The target was the BetR domain protein from Bacillota.

Target sequence: MDSQALKVELLTKRKKAGDISDALGISKSAFYRKLKGETAFTQVEIVKIREILGITNERMIEIFFNEEVS

Starting antibody Fv, numbered sequentially along each chain: VH: QVQLQESGPGLVKPSETLSLTCTVSGYSKSSGIFSGWIRQPPGKGLEWIGSITHEGSTLYNPSLKTRVTISVDTSKNQFSLKLSSVTAADTAVYYCARLELQDDEESGSYHLIIDIWGQGTMVTVSS VL: QSALTQPPSASGSPGQSVTISCTGTSSDVGNLGYVSWYQQHPGKAPKLMIYEDSKRASGVPDRFSGSKSGNTASLTVSGLQAEDEADYYCSSRGSDNTRVFGGGTKLTVL

Here is the predicted structure of the unmutated complex.
Amino acid sequence: MDSQALKVELLTKRKKAGDISDALGISKSAFYRKLKGETAFTQVEIVKIREILGITNERMIEIFFNEEVS
Amino acid sequence: QVQLQESGPGLVKPSETLSLTCTVSGYSKSSGIFSGWIRQPPGKGLEWIGSITHEGSTLYNPSLKTRVTISVDTSKNQFSLKLSSVTAADTAVYYCARLELQDDEESGSYHLIIDIWGQGTMVTVSS
Amino acid sequence: QSALTQPPSASGSPGQSVTISCTGTSSDVGNLGYVSWYQQHPGKAPKLMIYEDSKRASGVPDRFSGSKSGNTASLTVSGLQAEDEADYYCSSRGSDNTRVFGGGTKLTVL
């Protein structure tokens, strides 16, 4: 997942990490582990984030389901 | 290292459109980098004009919003400013800038800083 | 006009400390991490000195420090040197993600 793109959406939508972690029912530390790629966001969590941020399905796919050619 | 260079006409007639381009050496296509414009009238302070993300999302100073368009061309590593219906009050040094997202994990907050400035270009509005 | 108020001038002698204030509101300066400080020498572009209220940008000497109390941010320059003579601007993110600058402070080294 593209953590920088997610952070850009959080900034533009005036959200803090705590706003997302509270809505997901996880700690702020757990949210940051997911941002760093140490653990994955679940499908339920991704849907909640899309709803909180009001982003399109296309943008959600760009952030969470990107594949990079090495 | 990233470098920014403004280009465009230094003289613009009243009521016309001011048009500037910023060329970025080493332009980053990664998310989290914003491009922006700041101006400074002679002998006066700094005024933020607006910013744009790589994907084209804009944020404008409300006092200028009706006259400002900022756009990006990633294929040319450029972004631009258009300011319509100019008057003498728009005479200023215009800076392009890179804004970088900062993630303060302790507070959980996201901030933009202006970490790289162009050298500035003087634009005079005169008949 | 500006939401951020700075004194128009400040001065000090070499080796002294000078503090420049920046007063805003609870919706901008009063928010944690919202304040940055920029230095501008005559005829030059501004340079980032302090971000997130108190963090020094890369290459900035530790004699430059930022602090904040309530809705007032402060830039302190200790061990004042002739090269510190410049204009200093605070900037803050607004509640709507816009950006605002203070009016600037001309620092004179006597």

Nothing was tested at the bench, and all structures and effects on binding described here were predicted by a model.

The first mutant combined heavy-chain D103Q and E105N, both in CDR-H3, and left predicted binding about level. D103 had formed a salt bridge with target K7 and a hydrogen bond with target Y32, while E105 had bridged to target K36. In a shifted pose, Q103 hydrogen-bonded to K7 and N105 made a backbone hydrogen bond with K36. Neutral polar contacts, with rearrangements elsewhere, apparently made up for the charge pairs. The starting design remained the running best.

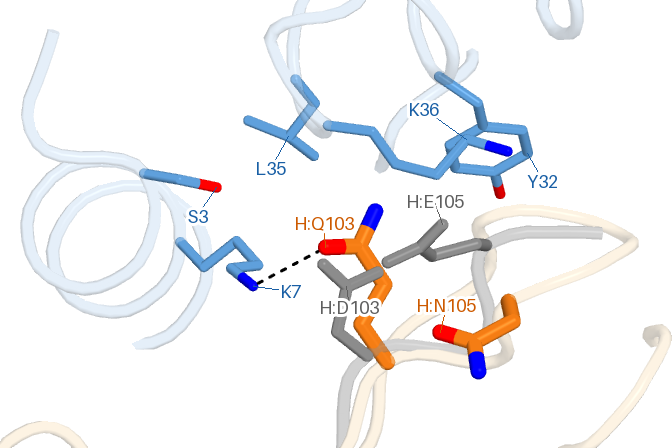
Heavy-chain D103Q and E105N near target K7, Y32 and K36, with the old binder laid onto the new pose, old side chains in gray, new ones in orange and target residues in blue. Throughout, dashed lines are the polar contacts of just the one model drawn; the discussion ignores those that don't recur across predictions.

Heavy-chain E105T together with light-chain N97W brought a predicted loss. T105 stayed against target Y32 but gave up the salt bridge to K36. In CDR-L3, W97 spread across target L11, R14, K15 and K16, without the asparagine's hydrogen bond to the L11 backbone. Heavy-chain D103 also let go of Y32. The wider surface seemingly did not repay the missing polar contacts, though neither swap could be blamed individually.

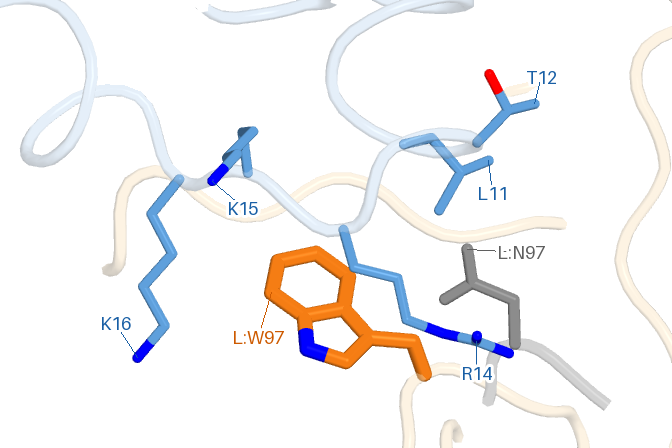
Light-chain N97W beside target L11, T12, R14, K15 and K16.

A large predicted loss followed heavy-chain Y110H. The tyrosine, in CDR-H3, had lain against target K7, L10, L11 and K16. The histidine mutant could not be placed reliably on the target, so its contacts were unknown. A smaller, more polar ring was probably a poor match for a patch of leucines and lysine stems.

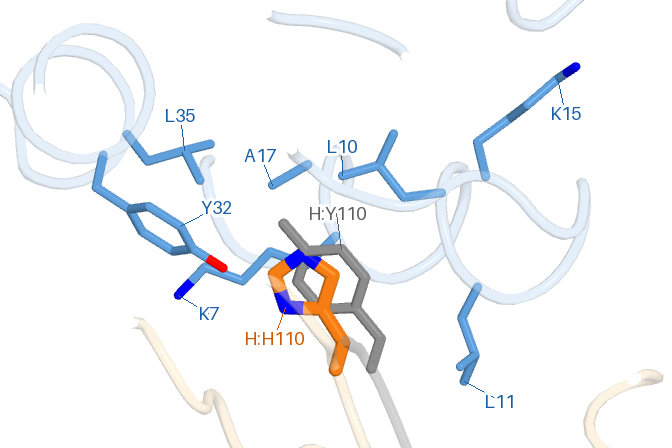
Heavy-chain Y110H among target K7, L10, L11, A17 and Y32.

Pairing heavy-chain S57R with Y110F produced a predicted gain. S57, in CDR-H2, had made no lasting contact, whereas R57 reached target E9 for a salt bridge, despite coming near the positive target K13. F110 kept all the tyrosine's packing partners, suggesting that the large hydrophobic ring mattered and its hydroxyl was dispensable. The credit could not be divided, and both swaps entered the running best.

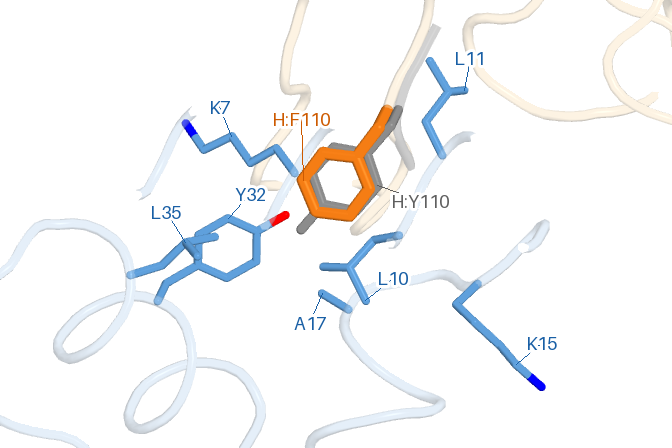
Heavy-chain Y110F among target K7, L10, L11, A17 and Y32.

Heavy-chain D103V caused a large predicted loss. Valine only grazed target Y32, forfeiting the hydrogen bond to it and the salt bridge to target K7. Heavy-chain E55 also lost its bridge to target R59. Since glutamine had been tolerated in the first mutant, the likely requirement was a polar group able to engage K7, whether charged or not.

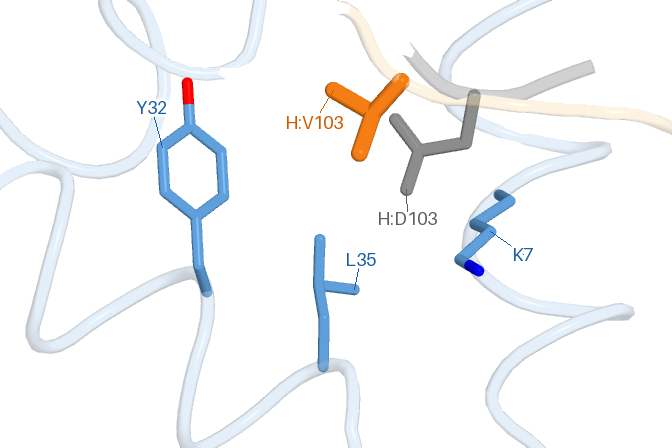
Heavy-chain D103V near target K7, Y32 and L35.

With heavy-chain R57P, predicted binding hardly moved. Proline gave up the bridge to target E9, escaped the like charge of target K13 and rested against target T12, while heavy-chain T53 settled against target V8. The E9 bridge therefore looked replaceable by modest packing. The running best kept R57.

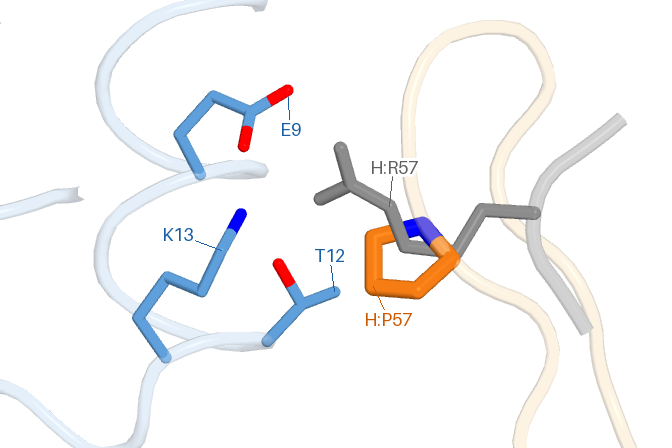
Heavy-chain R57P beside target E9, T12 and K13.

Heavy-chain E105W led to a predicted loss. Tryptophan lay against target Y32 and K36 but could not pair with the lysine's charge as glutamate had. The pose shifted, adding some packing while breaking the heavy-chain E55 bridge to target R59 and the heavy-chain E106 backbone hydrogen bond to target K28. Bulk seemed a poor substitute for a polar partner to K36.

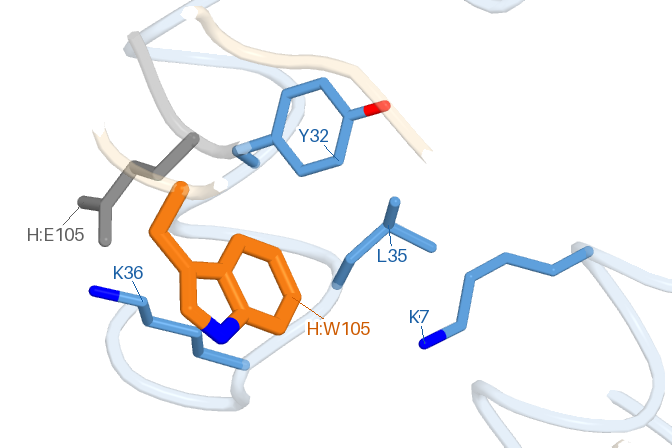
Heavy-chain E105W near target Y32 and K36, with the old binder laid onto the new pose.

Two alanine swaps in CDR-H3, heavy-chain D103A and G108A, gave a large predicted loss. No dependable pose emerged. D103 had held target K7 and Y32, and G108 had made a backbone-to-backbone hydrogen bond with target A17. Given the valine result, removing the polar group at 103 may have been enough. A methyl at 108 might also have strained the loop, but it was never tried alone.

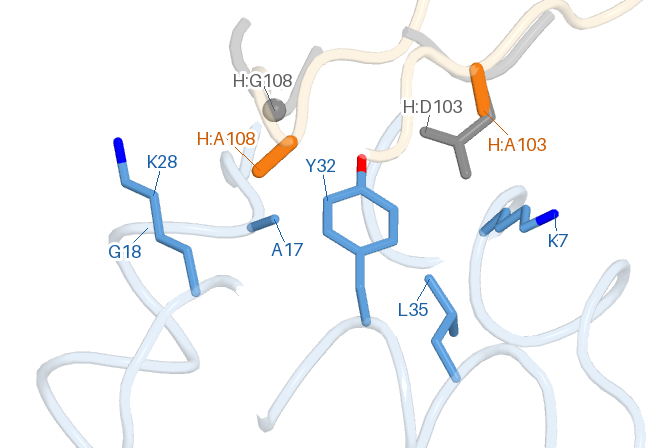
Heavy-chain D103A and G108A near target K7, A17, K28 and Y32.

Predicted binding was essentially unchanged by heavy-chain S109D. The CDR-H3 serine had only brushed target K16, and aspartate packed against it and formed a salt bridge. Such a pair may earn little when both charges are already well solvated. The swap was not kept.

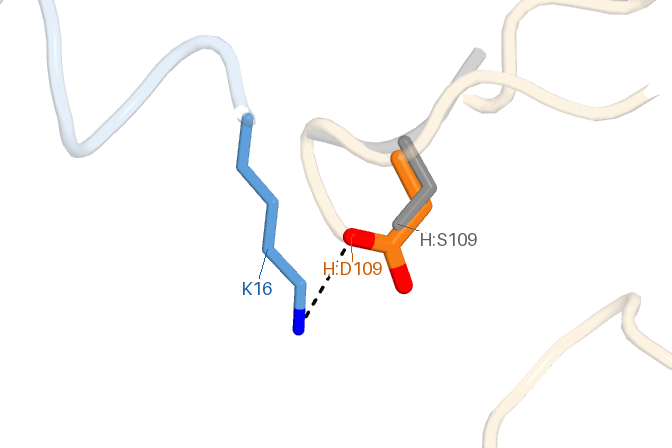
Heavy-chain S109D beside target K16.

Heavy-chain I113L and light-chain D96E together yielded a predicted gain. Position 113, in CDR-H3, had no consistent target contact before or after, and in CDR-L3 the faint touch of D96 on target R14 gave way to no stable contact. New packing appeared elsewhere, with heavy-chain S31, F34 and L59 meeting target Q4, T12 and L11, respectively. The swapped residues' own contacts did not explain the result, which may have been indirect. Both joined the running best.

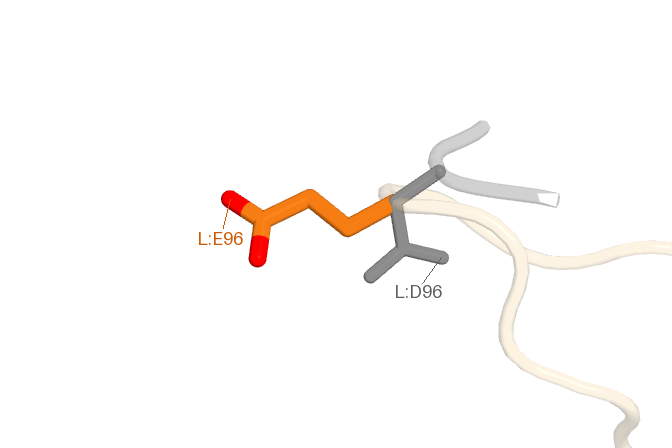
Light-chain D96E, with the old binder laid onto the new pose and no target residue close enough to be drawn.

Heavy-chain S107D made no appreciable difference to predicted binding. The CDR-H3 serine had skimmed target K28, while aspartate bridged to target K16. As at position 109, offering that lysine an acid brought no evident benefit, and the serine stayed.

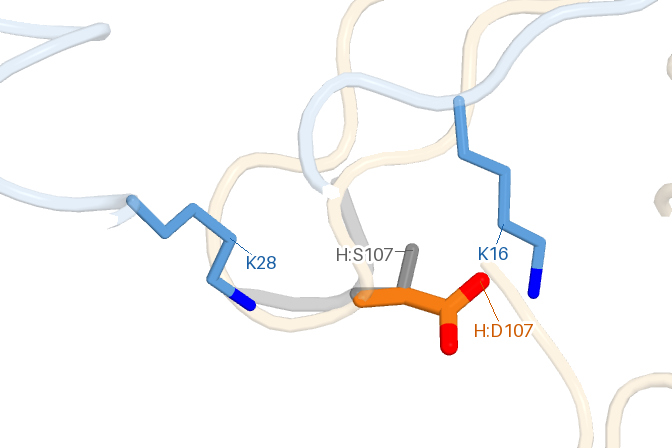
Heavy-chain S107D with target K16 and K28.

A predicted gain came from heavy-chain T53D, in CDR-H2. Threonine and aspartate alike made only glancing contact with target V8, so direct contacts offered no explanation. Elsewhere, heavy-chain R57 came to rest on target T12, and light-chain N97 added a hydrogen bond to the backbone of target L10. The aspartate may have helped position the surrounding loops, and it became part of the running best.

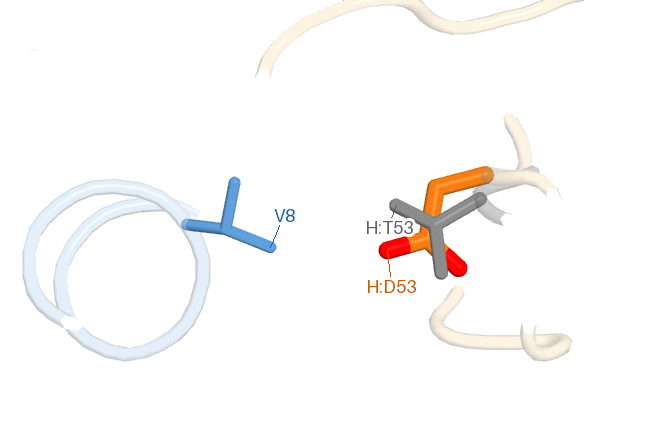
Heavy-chain T53D near target V8.

Combining heavy-chain E105L and L112Y resulted in a large predicted loss. L105 still touched target Y32 but lacked the bridge to K36. In CDR-H3, L112 had packed against target L11, and the larger tyrosine reached V8 as well. The pose moved, bringing heavy-chain H54 onto target D2, Q4 and A5, but pulling heavy-chain F34 off L11 and T12 and heavy-chain R57 off E9. Either swap could have contributed.

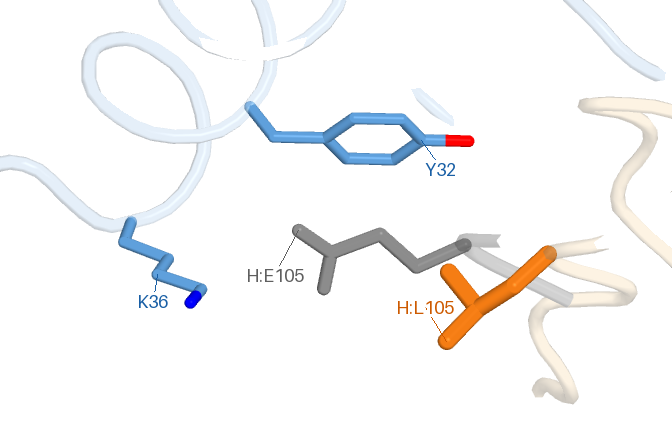
Heavy-chain E105L beside target Y32 and K36.

Heavy-chain L101K incurred a large predicted loss. The CDR-H3 leucine had nestled against target K7, V8 and L11, and the lysine mutant had no trustworthy pose. Putting a positive charge on this hydrophobic patch, next to another lysine, probably cost both desolvation and repulsion.

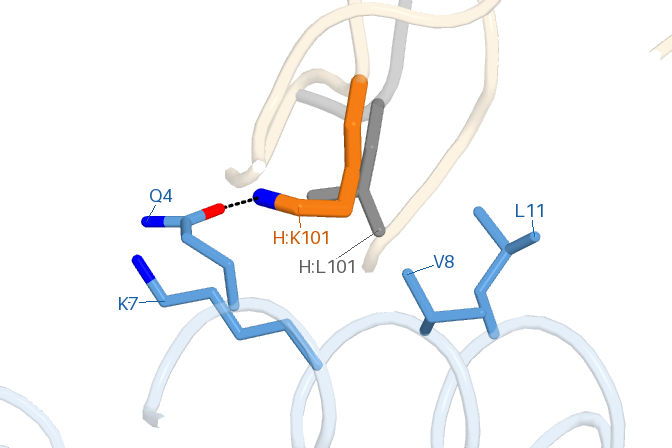
Heavy-chain L101K among target Q4, K7, V8 and L11.

Heavy-chain Y60Q with light-chain T98S left predicted binding much as it was. In CDR-H2, a marginal contact between Y60 and target R14 became a backbone hydrogen bond. Position 98, in CDR-L3, had no regular target contact either way, but light-chain N97 lost its bond to the target L10 backbone. The two changes in hydrogen bonding may have cancelled, and neither swap was adopted.

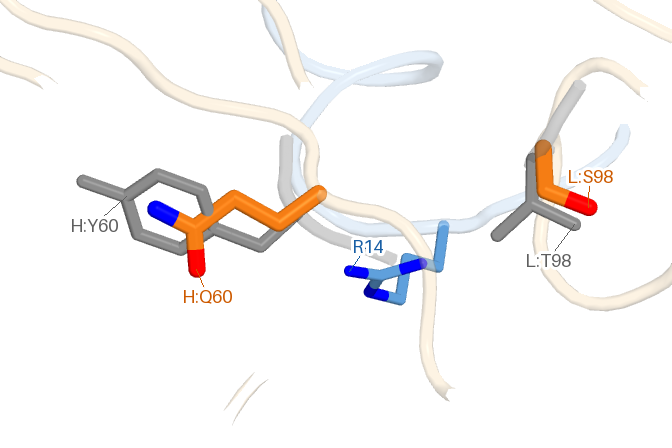
Heavy-chain Y60Q and light-chain T98S, with target R14.

On its own, heavy-chain L112Y gave a large predicted loss. Tyrosine still contacted target L11, but the pose shifted, and heavy-chain F34 again left target L11 and T12, while heavy-chain S31 left target Q4. New contacts, including a heavy-chain E55 bridge to target R59, did not compensate. The ring was probably too bulky for the space around L11, and this swap could by itself have accounted for the loss when paired with E105L.

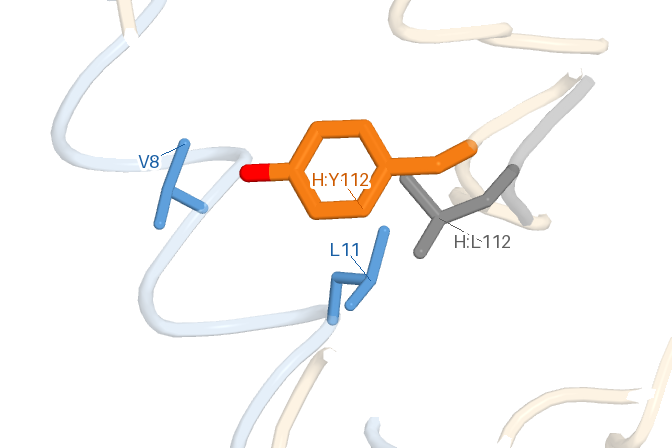
Heavy-chain L112Y beside target V8 and L11.

The best design overall carried heavy-chain T53D, S57R, Y110F and I113L with light-chain D96E. It showed a large predicted gain over the start and a confidently modelled interface.

Final sequence: VH: QVQLQESGPGLVKPSETLSLTCTVSGYSKSSGIFSGWIRQPPGKGLEWIGSIDHEGRTLYNPSLKTRVTISVDTSKNQFSLKLSSVTAADTAVYYCARLELQDDEESGSFHLLIDIWGQGTMVTVSS VL: QSALTQPPSASGSPGQSVTISCTGTSSDVGNLGYVSWYQQHPGKAPKLMIYEDSKRASGVPDRFSGSKSGNTASLTVSGLQAEDEADYYCSSRGSENTRVFGGGTKLTVL

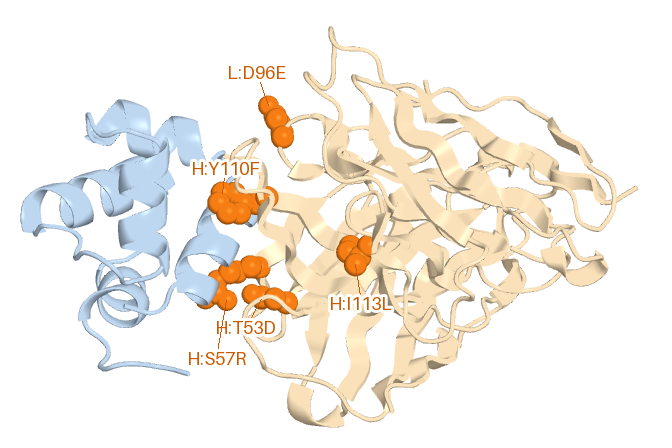
The whole final complex, with the target in pale blue, the binder in pale orange and side chains that differ from the start as orange spheres.

The predictions favored a close hydrophobic fit around the target helix bearing K7, V8, L10 and L11, supplied by heavy-chain F34, L59, L101, F110 and L112. Position 110 suited phenylalanine or tyrosine, and leucine fared best at 101 and 112. Histidine at 110, lysine at 101 and tyrosine at 112 were the swaps to avoid.

Beside that core, the predictions favored polar partners for target K7, Y32 and K36. Heavy-chain D103 and E105 served well, and a pair of amides was tolerated, but every mutant with a nonpolar side chain at either position lost ground. Heavy-chain E106 and G108 added backbone hydrogen bonds to target K28 and A17, and light-chain N97 bonded to the backbone of target L10, L11 and K15.

Other salt bridges seemed to count for less. The heavy-chain R57 bridge to target E9 was replaceable, and extra acids facing target K16 added no predicted benefit. Light-chain E96 did pair with target R14 in the final complex, though not when first introduced. Heavy-chain D53, and the pairing of heavy-chain L113 with light-chain E96, were worth keeping, probably because they helped their neighbours fit more closely against target L10, L11 and T12.